Nanobody mutations at a site on WD repeat-containing protein 47-like

A tyrosine on a strand of the target, WD repeat-containing protein 47-like from Archosauria, marks the place where hydrophobic side chains meet a set of more polar loops. Our binder is a 119-residue nanobody modelled across that surface.

Target sequence: MFFLLGSAVASVAVDPSGRLLATGQEDSSCMLYDIRGGRMVQSYHPHSSDVRSVRFSPGAHYLLTGSYDMKIKVTDLQGDLTKQLPIMVIGEHKDKVIQCRWHTQDLSFLSSSADRTVTLWTYNG

Starting nanobody: QVQLAETGGGLVQPGGARTLSCAASESIVGKFPMGWYRQAPGKPRELVAEISSRGSTFYGDSLKGRFTISRDNAANTVNLQMNNLAPEDTALYYCNALRFTDRGAYNYWGQGTQVTVSS

A model of the two together, with the target as the first chain:
Amino acid sequence: MFFLLGSAVASVAVDPSGRLLATGQEDSSCMLYDIRGGRMVQSYHPHSSDVRSVRFSPGAHYLLTGSYDMKIKVTDLQGDLTKQLPIMVIGEHKDKVIQCRWHTQDLSFLSSSADRTVTLWTYNG
Amino acid sequence: QVQLAETGGGLVQPGGARTLSCAASESIVGKFPMGWYRQAPGKPRELVAEISSRGSTFYGDSLKGRFTISRDNAANTVNLQMNNLAPEDTALYYCNALRFTDRGAYNYWGQGTQVTVSS
């Protein structure tokens, strides 16, 4: 048994190593859970509306989130997970973000939206 | 504009070792996540190693602890030490840096350096 969250859980992900679980909730929050320690690490609010998609990067250094607030954000997981986490807006659609995903082979990422688009957010510099 | 230049490739015997170096044209080592990728002919590009802006490392599954990524902030370089090389390690090796922005992310890639492990 894990635990009961106080808001509807719209998405869940486990990092590839099996150390962390993340959820996204309809109250705009995300939760990080330490699977091996059996403890919630923290809950934080990266968005201002439903968090519909959460995904770990391959090395679990980052959590990609997509929200009905039309934004795609990245949370930096490389520091102390019990402290305030750095969060960065990395994209915005013209309507609700439905899903976001990392590419399996690099740090490219993409998203789908109610604005009827699929967008690749990684560009050559 | 960030430019990345890889050095250290070449022909190596099985069981051998090699250090690849990636020099950046701007002071970005320690500021952006950086890494090494490789692509063998006819295969998709794969992650070899990543080093975060804070120094945390991650390695691709197939490497079995034979490779080590490190950085030298003073030299503005990211290095890949490769040990016990085998023919399956033959590939074009690319350095990468990723800059997150409020409009997406920008990948910076070097031109690559070829490592060839003779059979």
């Amino acid at each position: 048994m894990f635990f009961l969250l106080g808001s509807a859980v719209a998405s869940v992900a486990v990092d590839p190593s099996g150390r962390l679980l993340a959820t996204g909730q309809e109250d705009s929050s995300c939760m990080l859970y330490d699977i091996r320690g059996g403890r919630m690490v923290q809950s934080y609010h990266p968005h201002s509306s439903d968090v519909r998609s959460v995904r770990f990067s391959p090395g679990a250094h980052y959590l990609l989130t997509g929200s009905y607030d039309m934004k795609i954000k990245v949370t930096d997981l490389q520091g102390d997970l019990t402290k305030q986490l750095p969060i960065m807006v990395i994209g915005e659609h013209k309507d609700k973000v439905i899903q976001c995903r990392w590419h399996t082979q690099d740090l490219s990422f993409l998203s789908s939206s109610a604005d009827r688009t699929v967008t690749l957010w990684t560009y050559n510099g | 504009q960030v430019q990345l230049a890889e050095t250290g490739g070449g022909l190596v015997q099985p069981g051998g070792a090699r250090t690849l170096s990636c020099a950046a044209s701007e002071s970005i080592v320690g500021k952006f996540p950086m890494g090494w990728y490789r692509q063998a002919p006819g295969k998709p590009r794969e992650l070899v190693a990543e080093i975060s802006s804070r120094g945390s490392t991650f390695y691709g599954d197939s490497l079995k602890g034979r490779f080590t990524i490190s950085r030298d902030n003073a030299a503005n370089t990211v290095n890949l030490q490769m040990n016990n090389l085998a023919p399956e390690d033959t590939a074009l090796y690319y350095c990468n840096a990723l800059r997150f922005t409020d409009r997406g992310a920008y990948n910076y890639w070097g031109q690559g350096t070829q490592v060839t492990v003779s059979s």

The structures and outcomes below all come from computation, so they are plausible predictions that no experiment has checked. Numbering runs sequentially along each chain and follows no antibody convention. Each variant is made from the baseline, the best design so far, and compared with it.

1. R54S shortens a CDR2 arginine that forms a salt bridge with target Asp76 and rests against Gln78. Would you class predicted binding as increased, decreased or unchanged? Decreased, and greatly. The variant has no reliable placement on the target, so there are no new contacts to inspect. The starting arrangement may depend on that charge pair, which serine cannot supply.

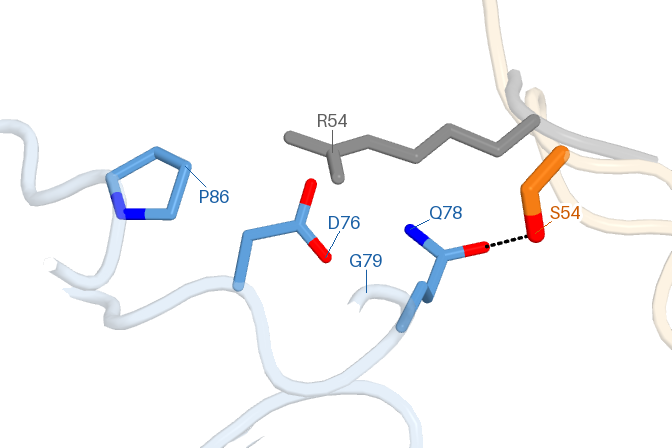
R54S, with the old side chain gray, the new one orange, and target Asp76, Gln78, Gly79 and Pro86 blue. Throughout, dashed lines are the polar contacts of just the one model drawn; the text goes by what most predictions agree on, which may be fewer bonds.

2. F100Y adds a hydroxyl to a CDR3 ring nestled among target Tyr62, Val74, Met88, Ile90 and Trp102. Can you tell me whether modelled binding gets better or worse? Much worse, most likely. No convincing complex emerges. A reasonable inference is that this largely hydrophobic pocket cannot repay the cost of stripping water from a hydroxyl.

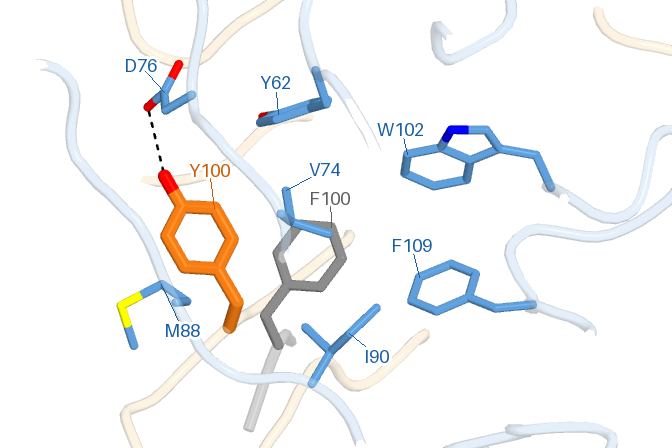
F100Y among target Tyr62, Val74, Met88, Ile90 and Trp102.

3. P33V replaces a CDR1 proline that touches target Tyr62. With this as the only difference, would predicted binding stay the same? No, it would increase, and this variant becomes the baseline. Val33 keeps target Tyr62 and also reaches His61 and Gln78. The nanobody shifts: its Tyr37 moves from target Asp106 to Leu107, its Leu98 meets target Tyr62, and its Arg54 meets target Gly79. Hydrogen bonds from binder Ser52 to target Gln78 and from binder Gly104 to target Ile90 disappear. The branched valine probably allows a snugger fit overall.

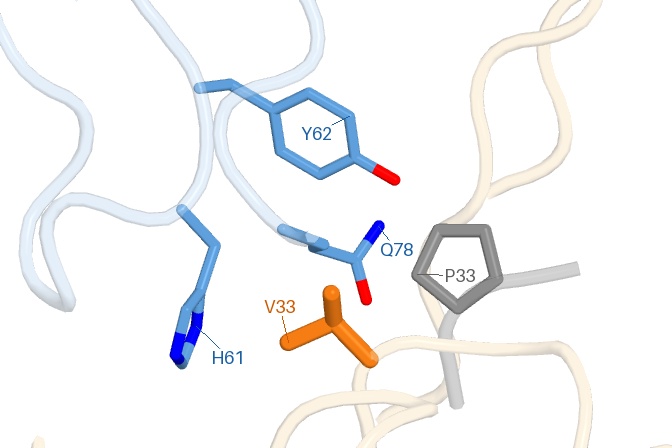
P33V beside target His61, Tyr62 and Gln78.

4. N107W replaces a CDR3 asparagine that hydrogen-bonds to the backbone of target Asp106 and lies against Tyr123. Where would you expect this variant to stand? Far behind the baseline in predicted binding. The tryptophan touches target Leu107, Ser108 and Tyr123, but the hydrogen bond is gone. A small amide that pairs with the backbone seems more useful here than a broad ring.

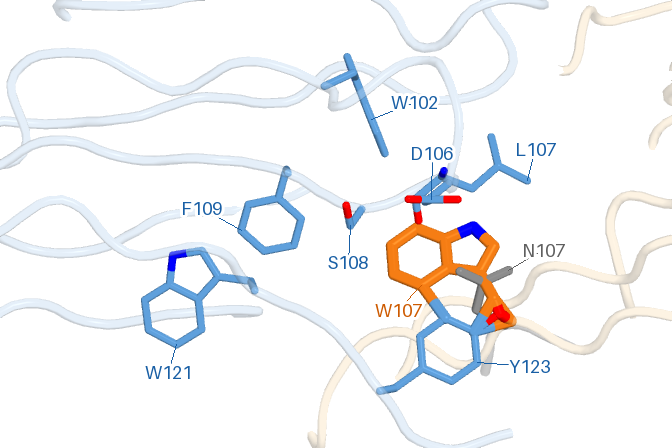
N107W with target Asp106, Leu107, Ser108 and Tyr123.

5. F100Y now comes on the Val33 baseline, where binder Phe100 occupies the same pocket, also touches target Tyr123, and hydrogen-bonds through its backbone to target Tyr62. Is the variant expected to keep, gain or lose binding? It is likely to lose some. Tyr100 retains the pocket contacts and forms a hydrogen bond with target Tyr123, while the one to Tyr62 drops away. The exchange apparently fails to pay for burying a polar group.

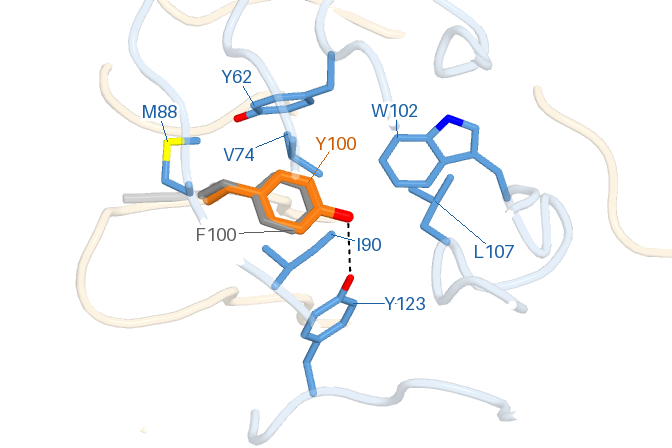
F100Y with target Tyr62, Met88, Trp102 and Tyr123.

6. S52Y puts an aromatic ring in place of a CDR2 serine lying against target His61 and Gln78. A quick check: gain, loss or wash? A large predicted loss. The model finds no dependable way to seat this nanobody. Crowding is a plausible cause, since tyrosine needs much more room than serine.

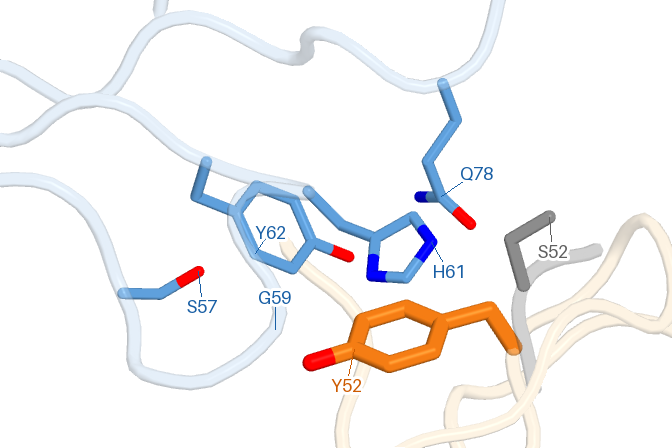
S52Y near target Gly59, His61, Tyr62 and Gln78.

7. L98R brings a charge to a CDR3 position where leucine contacts target Tyr62 and Leu107. Is computed binding increased, decreased or unchanged? Sharply decreased. Arg98 touches target Asp106 and Leu107 but leaves Tyr62 and makes no salt bridge. Binder Phe100 and Asn107 pick up target Leu107, while binder Val33, Tyr37 and Pro44 lose contact with target Gln78, Leu107 and Gln105, respectively. A long, charged side chain probably suits this hydrophobic patch poorly.

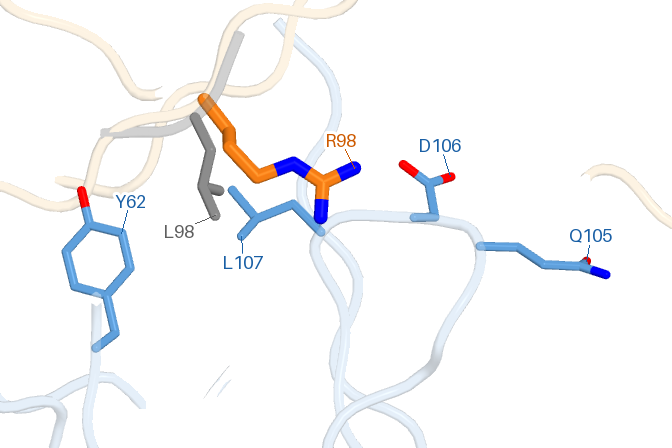
L98R with target Tyr62, Gln105, Asp106 and Leu107.

8. L98I swaps the same leucine, between target Tyr62 and Leu107, for its isomer. Does predicted binding get better or worse? Worse, most likely. Ile98 keeps target Leu107 but trades Tyr62 for Tyr123. Size and hydrophobicity hardly change, so shape is the likely explanation: branching nearer the backbone directs the side chain elsewhere.

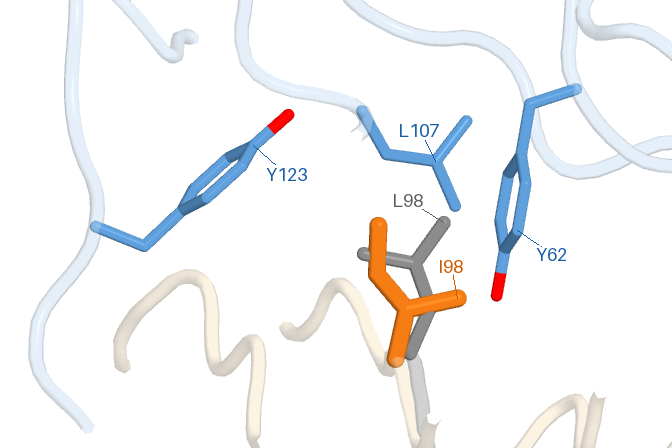
L98I with target Tyr62, Leu107 and Tyr123.

9. N96F, R99D, D102M and Y108W arrive together in CDR3. Binder Asn96, Arg99 and Asp102 only graze target Leu107, Tyr62 and Met88, respectively, while binder Tyr108 rests on target Gly125. With just these differences, would modelled binding remain the same? No, it would decrease. Phe96 settles against target Leu107 and Trp108 stays on target Gly125, but Asp99 and Met102 find no lasting partner. Binder Arg45 gains a salt bridge with target Asp106, and binder Asn107 moves its hydrogen bond from that residue's backbone to that of Leu107. No single mutation can be blamed.

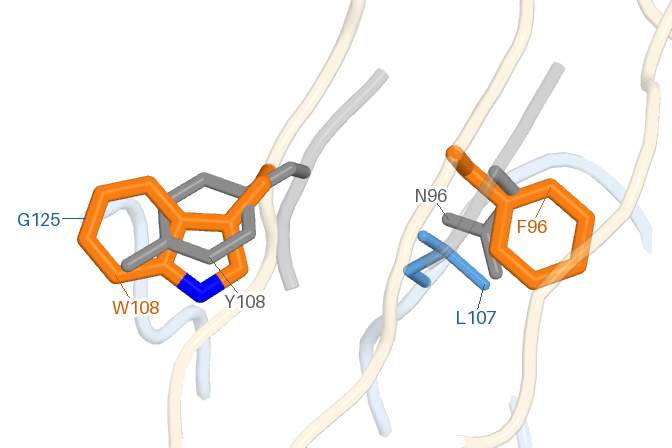
Y108W and N96F with target Leu107 and Gly125.

10. R99T alone changes the CDR3 arginine that brushes target Tyr62. Where does this variant stand in predicted binding? Ahead of the baseline, so Thr99 is carried forward with Val33. Threonine touches target Tyr62 just as lightly, and the contacts do not explain the gain.

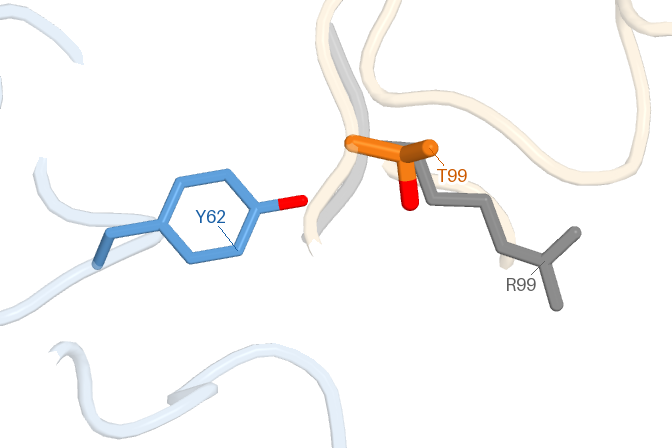
R99T beside target Tyr62.

11. R54N, L98F, N107I and Y108N span CDR2 and CDR3. On the target, the arginine touches Gly79; the leucine Tyr62, Leu107 and Tyr123; the asparagine Tyr123 and the Asp106 backbone; and the tyrosine Gly125. Should we expect binding to be kept, gained or lost? A heavy loss is likely. Asn54 hydrogen-bonds to the backbone of target Gln78, but Phe98 lacks the contact with target Tyr123, Ile107 offers only packing, and Asn108 has no steady partner. Binder Pro44 and Arg45 also lose interactions with target Gln105. Any of these changes could contribute.

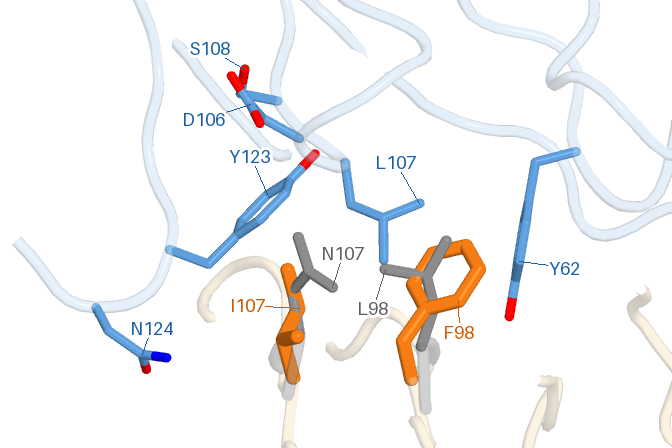
N107I and L98F with target Tyr62, Asp106, Leu107 and Tyr123.

12. R54N by itself replaces the CDR2 arginine resting on target Gly79. Gain, loss or wash? A predicted loss. Asn54 again bonds to the backbone of target Gln78, and binder Glu50 and Ala105 gain hydrogen bonds to the target backbone at Gly59 and Asn124. Binder Phe58, however, leaves target Pro16. The lost packing may outweigh the added bonds, which must compete with water.

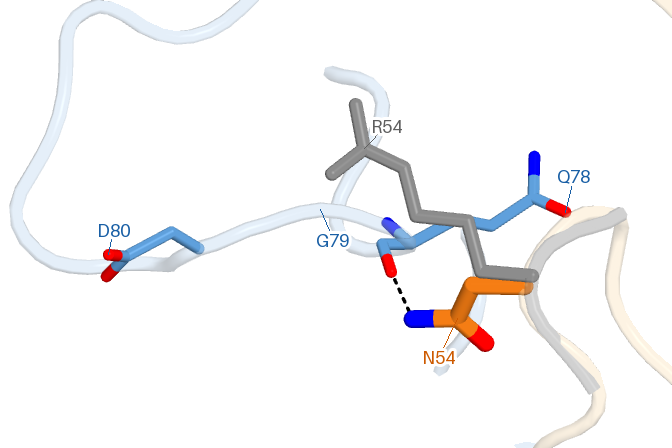
R54N near target Gln78, Gly79 and Asp80.

13. L98I returns on the Thr99 baseline, where the leucine touches target Tyr62, Leu107 and Tyr123. Would you call predicted binding increased, decreased or unchanged? Decreased, by a wide margin. Ile98 again misses target Tyr62, and this time Tyr123 is no new partner, which may explain the steeper drop. Elsewhere, binder Trp109 leaves target Leu107 and binder Glu50 bonds to the backbone of target Gly59.

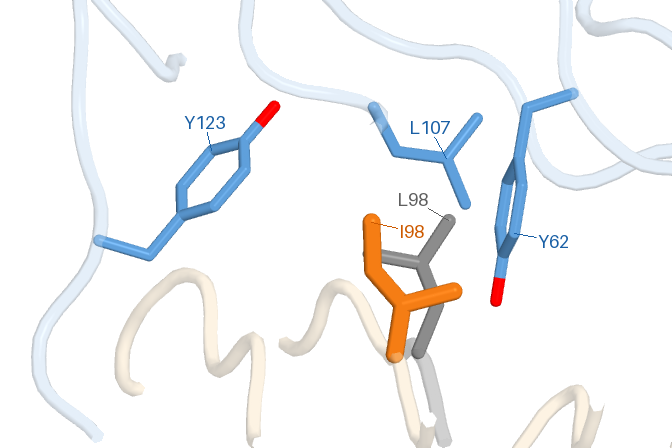
L98I amid target Tyr62, Leu107 and Tyr123.

14. S53T adds a methyl group to a CDR2 serine whose backbone and side chain both hydrogen-bond to target Gln78. Does modelled binding get better or worse? Most likely neither, and the baseline keeps Ser53. Threonine preserves the bonding and adds packing against target Gln78. The shared hydroxyl and backbone probably matter more than the methyl.

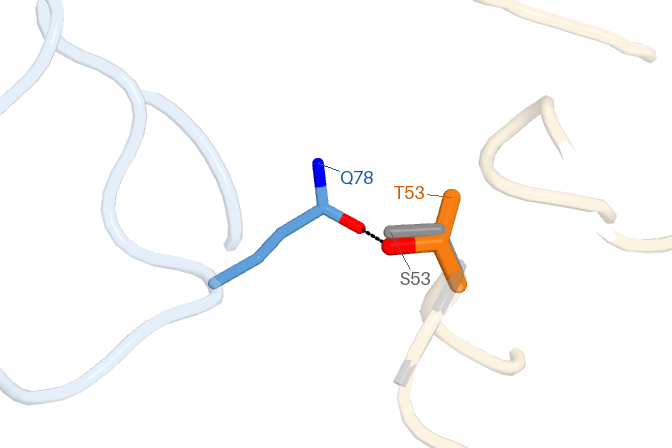
S53T beside target Gln78.

15. V33R replaces the CDR1 valine that meets target His61, Tyr62 and Gln78. If nothing else differed, would computed binding hold steady? No, it would decrease. Arg33 keeps target Tyr62 but reaches to Leu107, giving up His61 and Gln78. Binder Tyr37 and Trp109 both lose target Leu107, suggesting that the long side chain intrudes on their packing.

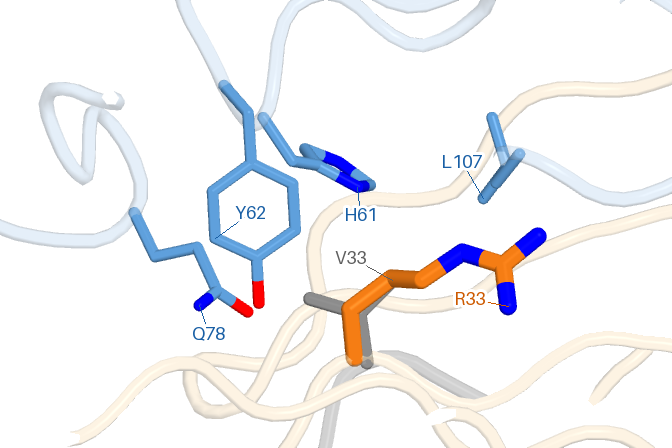
V33R with target His61, Tyr62, Gln78 and Leu107.

16. F32W in CDR1 accompanies E50N, R54S and S56R in CDR2. Binder Phe32 has no steady target contact, Glu50 hydrogen-bonds to target His61, Arg54 lies on target Gly79, and Ser56 skims target His61. Where would you place this variant? Ahead of the baseline in predicted binding, and all four mutations are kept. Asn50 retains the bond to target His61, and Asn50, Ser54 and Arg56 hydrogen-bond to the target backbone at Pro58, Gln78 and Gly59, respectively. Arg56 also lies against target Arg19 despite their like charges, while Trp32 remains without a partner. The polar network may account for the gain, though no mutation is isolated. R54S may be tolerable here because its neighbours have changed and the baseline already lacks the salt bridge to target Asp76.

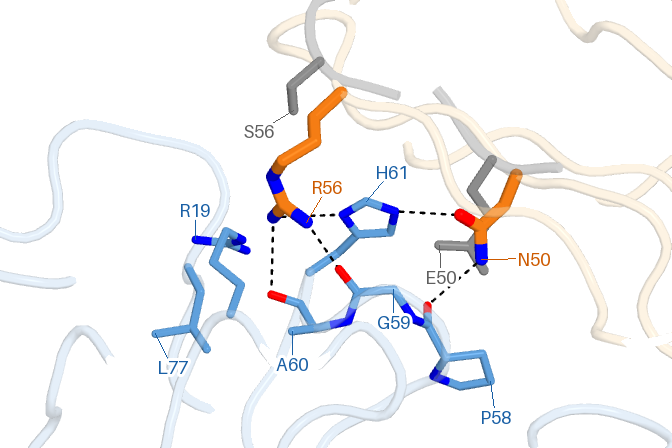
S56R and E50N with target Arg19, Pro58, Gly59 and His61.

The best design overall is variant 16, which carries F32W, P33V, E50N, R54S, S56R and R99T. It is predicted to bind far better than the starting nanobody, and its interface is modelled with confidence.

Final nanobody: QVQLAETGGGLVQPGGARTLSCAASESIVGKWVMGWYRQAPGKPRELVANISSSGRTFYGDSLKGRFTISRDNAANTVNLQMNNLAPEDTALYYCNALTFTDRGAYNYWGQGTQVTVSS

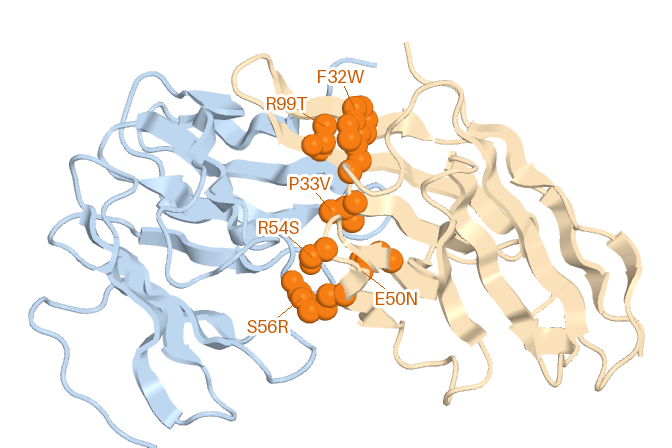
The whole final complex, with the target pale blue, the binder pale orange, and side chains that differ from the start as orange spheres.

What, then, does this target want from a binder? The predictions favor closely fitted hydrophobic side chains around target Tyr62: phenylalanine at binder position 100, in the pocket lined by target Val74, Met88, Ile90 and Trp102, with leucine at binder position 98 and a compact valine at 33. Binder Phe58 covers the target loops at Pro16 and Pro58 in the final model, though no variant tests it.

Around that core, they favor polar groups that reach the target backbone, as binder Asn107 does and as Asn50, Ser54 and Arg56 do in combination. They also favor a small residue at binder position 52 and accept serine or threonine at 53. Threonine is preferred to arginine at 99, for no evident reason.

On the binder, the predictions argue against a hydroxyl on the ring at 100, arginine at 33 or 98, isoleucine at 98, bulky aromatics at 52 or 107, and shortening Arg54 on its own. An added hydrogen bond is no assurance of better predicted binding when it comes with lost packing or a polar group in the hydrophobic pocket.